# Antibody variants against a bacterial zinc-ribbon domain-containing protein

How does an antibody hold a surface made mostly of loops and short helical stretches, where acidic and basic side chains sit among glycines and alanines? That is the problem posed by our target, a bacterial zinc-ribbon domain-containing protein. Every structure here is model-generated, and every binding effect is predicted from those structures rather than measured.

The target: MRTPAGTECRHYYEDFNRGRQTQECRLIKANTRSLPWTPPLCAKCRVPDVLRANGSPHLRLELTVRKRFGLFTALELTGYCGRHGRPVPDLMRGCEACAAED

The starting antibody Fv: VH: QVQLVQSGAEVKKPGSSVKVSCKASGGNFNLYAISWVRQAPGQGLEYLGYITLYYDVARYNQKFKGRVTITADKSTSTAYMELSSLRSEDTAVYYCARNKTPTPKRLYFAYWGQGTMVTVSS VL: DVVMTQSPLSLPVTLGQPASISCRSSQSLLYSKGYTFLYWFQQRPGQSPRRLIYKASNRASGVPDRFSGSGSGTDFTLKISRVEAEDVGVYYCMQSLQFPYTFGQGTKLEIK

Here is the predicted structure of the unmutated complex.
Amino acid sequence: MRTPAGTECRHYYEDFNRGRQTQECRLIKANTRSLPWTPPLCAKCRVPDVLRANGSPHLRLELTVRKRFGLFTALELTGYCGRHGRPVPDLMRGCEACAAED
Amino acid sequence: QVQLVQSGAEVKKPGSSVKVSCKASGGNFNLYAISWVRQAPGQGLEYLGYITLYYDVARYNQKFKGRVTITADKSTSTAYMELSSLRSEDTAVYYCARNKTPTPKRLYFAYWGQGTMVTVSS
Amino acid sequence: DVVMTQSPLSLPVTLGQPASISCRSSQSLLYSKGYTFLYWFQQRPGQSPRRLIYKASNRASGVPDRFSGSGSGTDFTLKISRVEAEDVGVYYCMQSLQFPYTFGQGTKLEIK
């Protein structure tokens, strides 16, 4: 769905039909260690760009809302490769072990 | 075993649109990326963009800003490239190509379709 | 965009002799230690392109061992140790490090 920030994101969901008032990021909803999501956070979210650049079916993302320096709310995005069981330190470039395969 | 079979040649008028299909066989369609490349007569290769099937996310070369749309139908294992506002310089053979292993980002073009000639003339 | 420049653009070769094609990129193509996103394709007359070399130096499946790729950073070479009649066609280098992916102009290999 299109986020309030104007970006298309497959993890964003909203429903205002028939009196429902639901807005959520499904990545943050699945992450019980995260602070609560709010709609303005999508303006600085990297997830749509990562999915465009790295569409691997083995990519597993974790998105976390945190307080940084005790002063401001920030998004932390990490991921790992489900095929190789290792972190993906550069999400835009993807898993190096996958890149080594032909 | 991997085959990419494209739709037949088309003749189009300037200002119209064309939609080329690429049917994939061999392996699980949803795990791959489909790229589109064109070649004008007597010219080199030019990259249009790709779609990643697992996330159903497309990415386009900005040279074609707004004129190219890449989609897929998972139920028929078919990818599509649509080019709108056609001009005579869009006359080319259009190829689809697929990666060999499930969506390693940088290993596109292991398998190629046969090409689809699109001719744009008045 | 990363510009890919091939040399020569036309390469007449005697059967059985070696051939060498140069490709230069406007930026380094090094992705990580040991991995360079530089590819070589062959397009025979009237056919679709065929992948010859991936990651600068690895032959694709079914490619004869007379084809080899080398180079790193910005300077790459495709070599054919002994040219055969079936090698006639156009050869393209391509980078896939930075979107949009880009091709060299092509090198037309002909038999003298």

Numbering runs sequentially along each chain, with no antibody scheme. Antibody residues carry VH or VL, and numbered residues without a prefix belong to the target.

At the outset, CDR-H1 and CDR-H2 face the stretch from Leu51 to Leu59, and CDR-L1 lies along Arg93 to Ala100. CDR-H3 reaches both regions and joins the VL framework around Asp102. Each variant is made from the best design so far, the incumbent, and compared with it.

1. We begin with VL Lys55 to Glu. The modelled interaction gets much weaker, so the starting design stays. This CDR-L2 lysine hydrogen-bonds to the backbone of Ala99 and Ala100, whereas the variant cannot be placed on the target with confidence. Glutamate cannot donate to backbone carbonyls, and it probably also repels the acidic tail nearby.

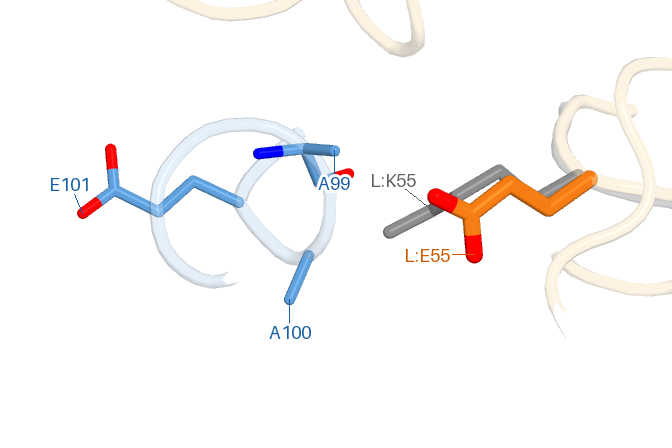
VL Lys55 to Glu, overlaid on the earlier pose beside Ala99, Ala100 and Glu101, with the old side chain gray, the new one orange and the target blue. The close-ups each come from a single predicted structure, whose polar contacts are dashed; the text goes by what most predictions agree on, which may be fewer bonds.

2. Next is VH Lys105 to Ser, which comes out ahead in the prediction and becomes the incumbent. The CDR-H3 lysine rests against Ala53, Met92 and Arg93. Serine only grazes Ala53, Asn54 and Arg93, while neighbouring VH Arg106 settles against Arg93. Removing a long, positive side chain beside a target arginine may ease crowding or repulsion.

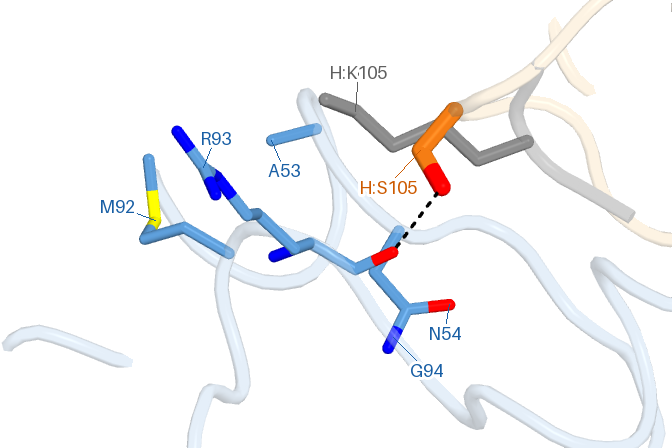
VH Lys105 to Ser, with Ala53, Asn54, Met92 and Arg93.

3. This variant combines VH Leu31 to Val, VH Val57 to Phe and VH Arg106 to Lys. Together they are predicted to diminish binding sharply, and none is kept. In the incumbent, the leucine touches Pro57, the valine meets Leu51 and Arg52, and the arginine hydrogen-bonds to the backbone of Arg93 despite their like charges. No reliable pose emerges for the variant, and we cannot assign the loss to any one swap.

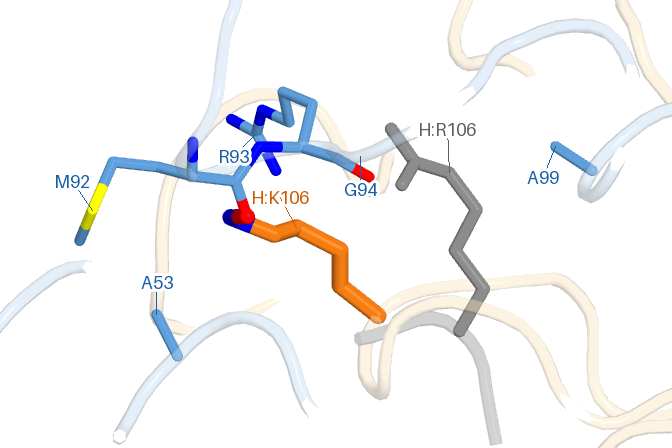
VH Arg106 to Lys, with Met92, Arg93 and Gly94.

4. With VH Thr103 to Tyr, the design falls far behind in the prediction. Either residue at this CDR-H3 position lies against Cys98, and tyrosine adds a hydrogen bond to Arg83. However, the salt bridge from VH Lys100 to Asp102 disappears. The ring may shift the loop at a cost that its new bond cannot repay.

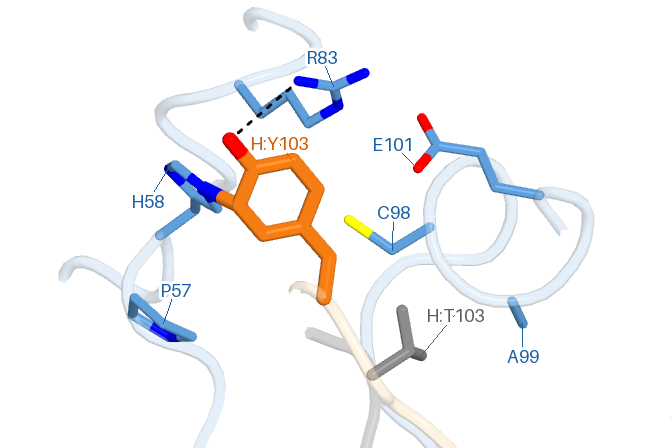
VH Thr103 to Tyr, with His58, Arg83 and Cys98.

5. VL Tyr31 to Phe leaves predicted binding about the same, and tyrosine stays. Both rings sit against Arg93 and Glu96, with phenylalanine also reaching Ala99. Elsewhere, the backbone of VH Pro102 gains a hydrogen bond to His58, while VH Pro104 leaves Gly55. The hydroxyl of this CDR-L1 residue appears dispensable here.

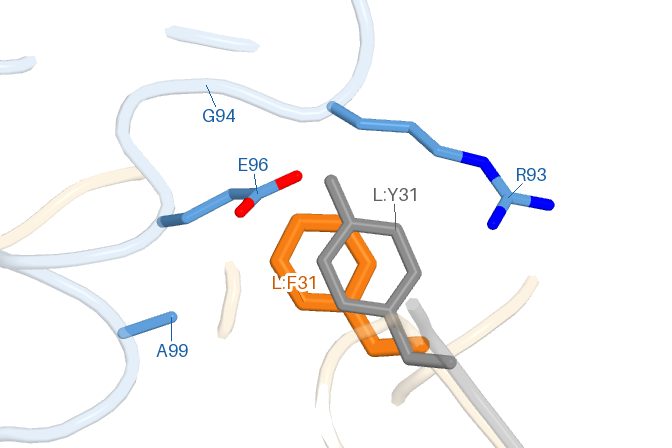
VL Tyr31 to Phe, with Arg93, Glu96 and Ala99.

6. Further along CDR-L1 comes VL Tyr35 to Leu. The modelled interaction gets stronger, and the swap is carried forward. Both side chains contact Ala100, so the contacts alone do not explain the gain. An aliphatic group may simply fit the alanine methyl better than a broad ring does.

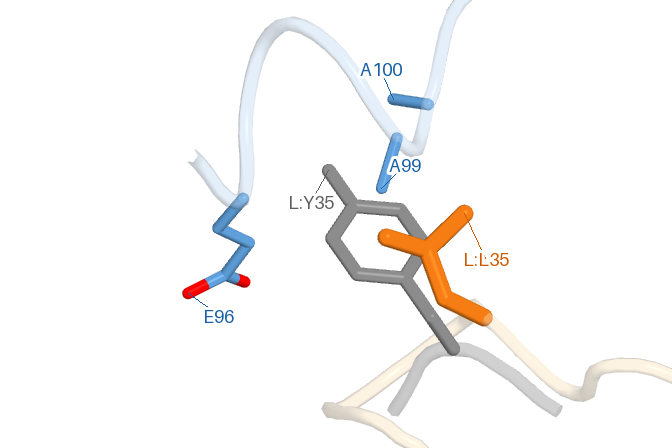
VL Tyr35 to Leu, with Glu96, Ala99 and Ala100.

7. At the same position, VL Leu35 to Asp is predicted to diminish binding, so leucine remains. Contact with Ala100 persists, but VL Lys55 loses its hydrogen bond to the Glu101 backbone. A carboxylate is probably a poor match for a nonpolar spot flanked by glutamates.

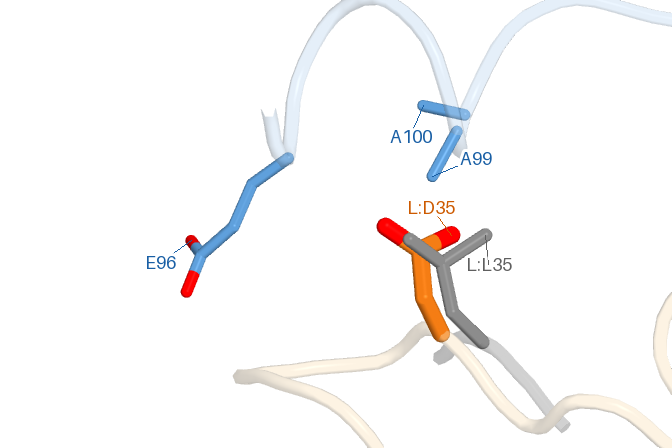
VL Leu35 to Asp, with Glu96, Ala99 and Ala100.

8. Now take VL Leu29 to Val, VL Leu35 to Met and VL Thr36 to Ser together. The combination is predicted to boost binding and becomes the incumbent. Methionine covers Ala99 as well as the Ala100 that leucine touches, while the other positions have no consistent target contact before or after. Its flexible reach is a plausible cause, but the accompanying swaps could reshape CDR-L1, so the credit belongs to the set.

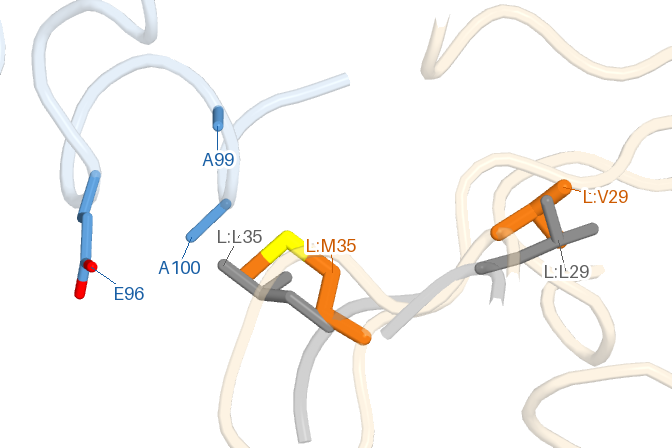
VL Leu35 to Met and VL Leu29 to Val, with Glu96, Ala99 and Ala100.

9. In CDR-H2, VH Tyr55 to Leu comes out behind in the prediction. Leucine preserves the packing against Arg10, Leu51 and Gly55 but cannot supply tyrosine's hydrogen bond to the Leu59 backbone. VH Tyr54 gains contact with Gly55 and Ser56, yet VH Leu31 leaves Pro57 and VH Val57 leaves Leu51. The tyrosine seems to help seat this whole region.

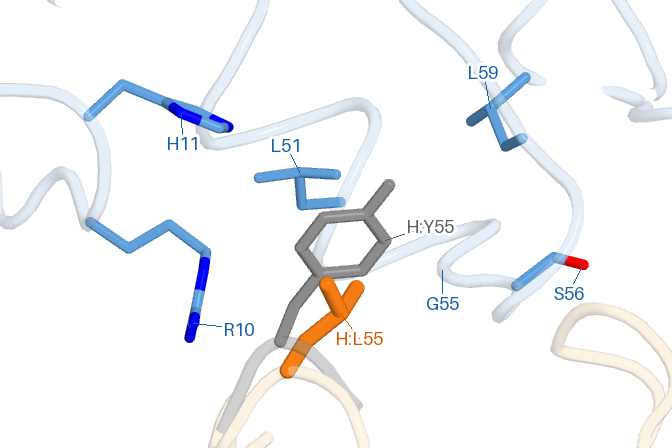
VH Tyr55 to Leu, with Arg10, Leu51, Gly55 and Leu59.

10. VH Pro104 to Tyr makes little difference to the prediction and is not adopted. Proline rests on Cys98, whereas tyrosine only brushes it and Asn54. VH Thr103 now lies against Cys98, which may compensate.

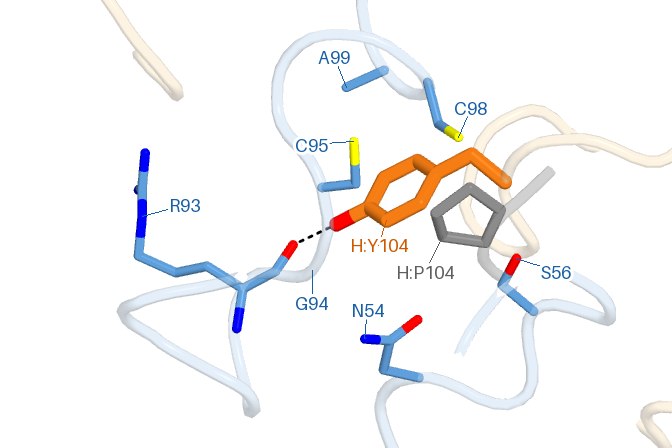
VH Pro104 to Tyr, with Asn54, Cys95 and Cys98.

11. Back in CDR-L1, we have VL Ser32 to Tyr. The modelled interaction gets weaker. Serine skims Arg93 and Glu96, and tyrosine makes fuller contact with Glu96. Although VH Arg106 gains a hydrogen bond to the Met92 backbone, VH Tyr108 loses both its bond to the Ala99 backbone and its contact with Asp102. The added bulk may disturb how CDR-H3 meets the tail.

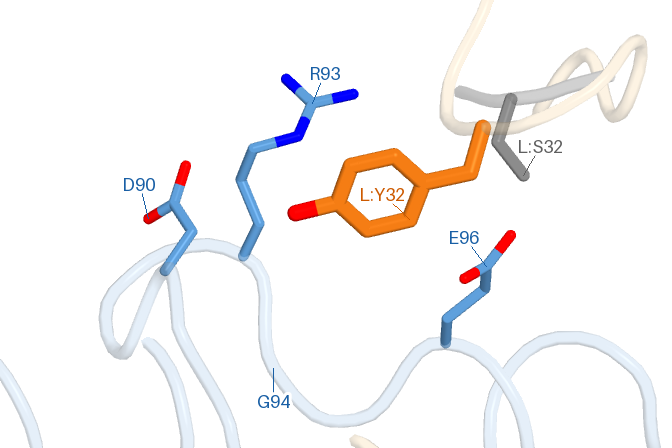
VL Ser32 to Tyr, with Arg93 and Glu96.

12. Next door, VL Tyr31 to Asp is predicted to diminish binding greatly. In this incumbent, tyrosine lies against Arg93, Glu96 and Ala99 and hydrogen-bonds to the backbone of Arg93 and Gly94. Aspartate gives that up and brings negative charge close to Glu96, while VH Tyr108 and VL Met35 lose their hold on Ala99. Since phenylalanine is tolerated, the missing ring and the repulsion are the likely causes.

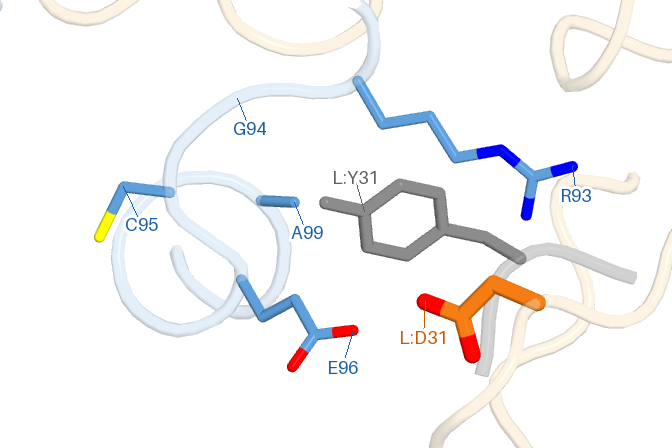
VL Tyr31 to Asp, with Arg93, Gly94, Glu96 and Ala99.

13. VH Thr52 to His comes out far behind in the prediction. The CDR-H2 threonine fits against Gly55, which histidine hardly touches, and VH Arg59 loses contact with Ala53. Glycine allows a close approach to the backbone, and an imidazole may be too large for that space.

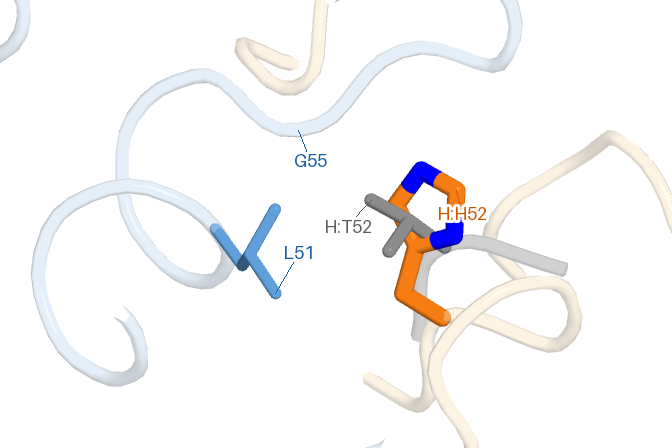
VH Thr52 to His, with Leu51 and Gly55.

14. For VH Lys100 to Arg, the prediction is essentially level, and lysine stays. Both residues contact Asp102 and form a salt bridge with it, and the variant adds contact between VH Thr103 and Cys98. Either positive group appears to serve.

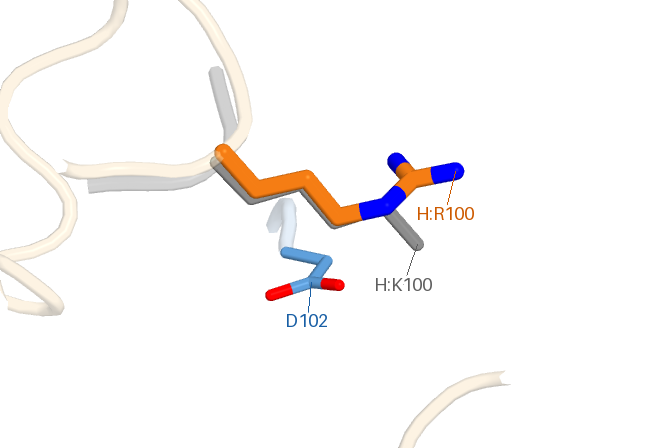
VH Lys100 to Arg, with Asp102.

15. With VH Thr52 to Asn, the modelled interaction gets weaker. Packing against Gly55 gives way to a hydrogen bond with its backbone, and VH Tyr54 and VH Tyr55 gain bonds to Arg10 and Ser56, respectively. But VH Val57 parts from Leu51, and VH Arg59 from Ala53. As with histidine, losing threonine's compact fit seems costly, even with these added bonds.

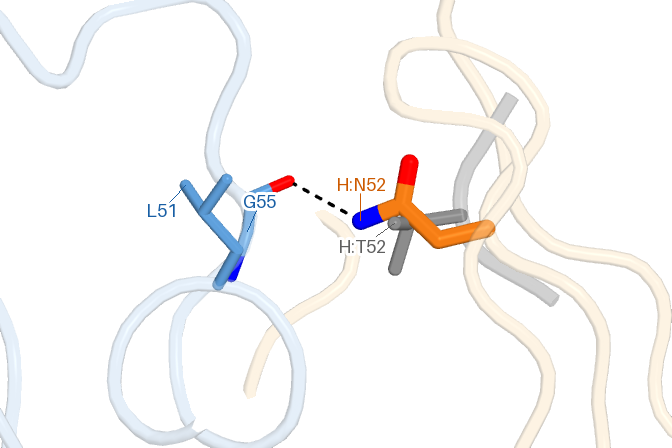
VH Thr52 to Asn, with Leu51 and Gly55.

16. VH Thr101 to Lys leaves the modelled interaction roughly unchanged, so the incumbent stands. Threonine hydrogen-bonds to the Asp102 backbone, whereas lysine leans against that residue and approaches the like-charged Arg83. VH Tyr108 also loses its bond to Ala99. Attraction to the acidic tail might offset these costs.

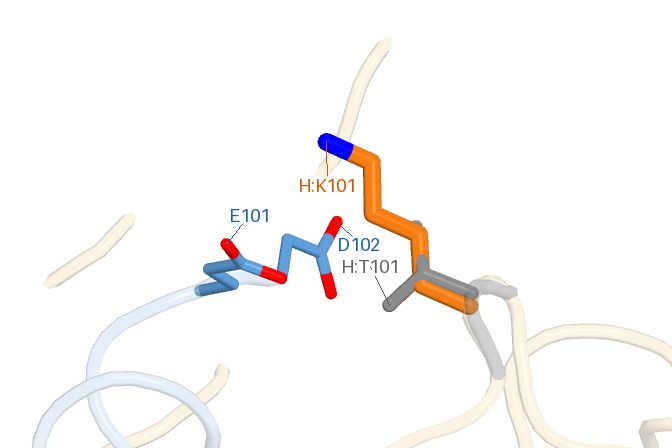
VH Thr101 to Lys, with Glu101 and Asp102.

17. VH Tyr55 to Ser is predicted to diminish binding severely. Serine scarcely reaches Arg10, Leu51 and Gly55, and the bond to Leu59 is gone. VH Tyr54 again picks up Gly55 and Ser56, but VH Thr52 and VH Arg59 lose contact with Gly55 and Ala53, respectively. The milder loss with leucine suggests that both bulk and a far-reaching hydroxyl matter.

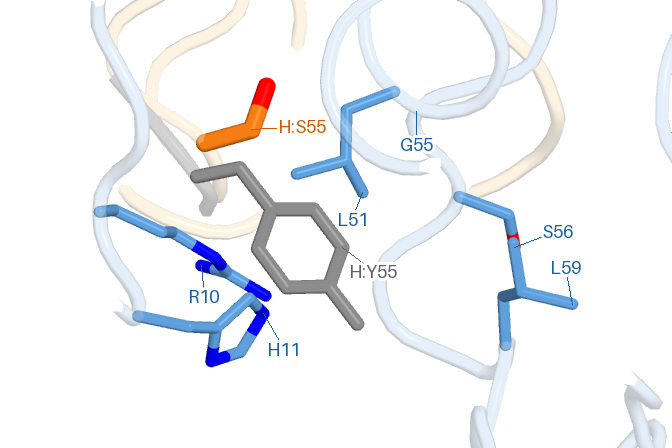
VH Tyr55 to Ser, with Arg10, Leu51, Gly55 and Leu59.

The best design overall is variant 8, which comes out far ahead of the start in the prediction. It carries VH Lys105 to Ser, VL Leu29 to Val, VL Tyr35 to Met and VL Thr36 to Ser.

Its sequence: VH: QVQLVQSGAEVKKPGSSVKVSCKASGGNFNLYAISWVRQAPGQGLEYLGYITLYYDVARYNQKFKGRVTITADKSTSTAYMELSSLRSEDTAVYYCARNKTPTPSRLYFAYWGQGTMVTVSS VL: DVVMTQSPLSLPVTLGQPASISCRSSQSVLYSKGMSFLYWFQQRPGQSPRRLIYKASNRASGVPDRFSGSGSGTDFTLKISRVEAEDVGVYYCMQSLQFPYTFGQGTKLEIK

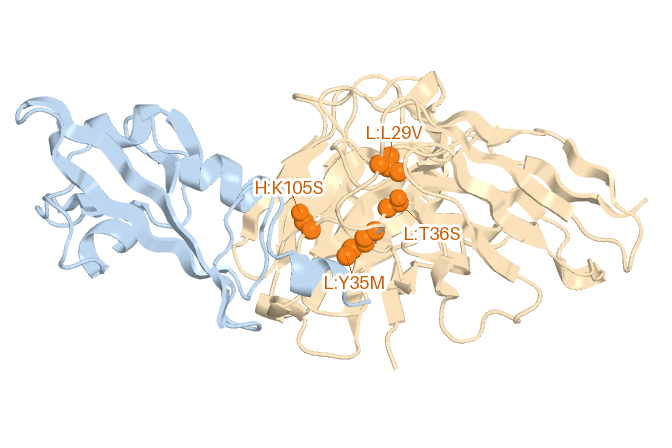
The final complex, with the target pale blue, the antibody pale orange and the side chains that differ from the start as orange spheres.

So what does this target want? Around Gly55, the predictions favor a compact threonine at VH 52 and a tyrosine at VH 55 that both packs and reaches the Leu59 backbone. Along Arg93 to Ala100, they favor an aromatic ring at VL 31 and a nonpolar leucine or methionine at VL 35. Between these regions, they prefer serine to lysine at VH 105, where it hydrogen-bonds to the Ala53 backbone in the final model. At the acidic tail, the favored designs keep positive partners: VL Lys55 for the backbone, and VL Arg51 with lysine or arginine at VH 100 for Asp102.

The predictions disfavor acidic side chains at VL 31, 35 and 55, and bulky rings at VH 52, VH 103 and VL 32. They also caution against accepting a new hydrogen bond when it comes at the expense of existing packing or a salt bridge.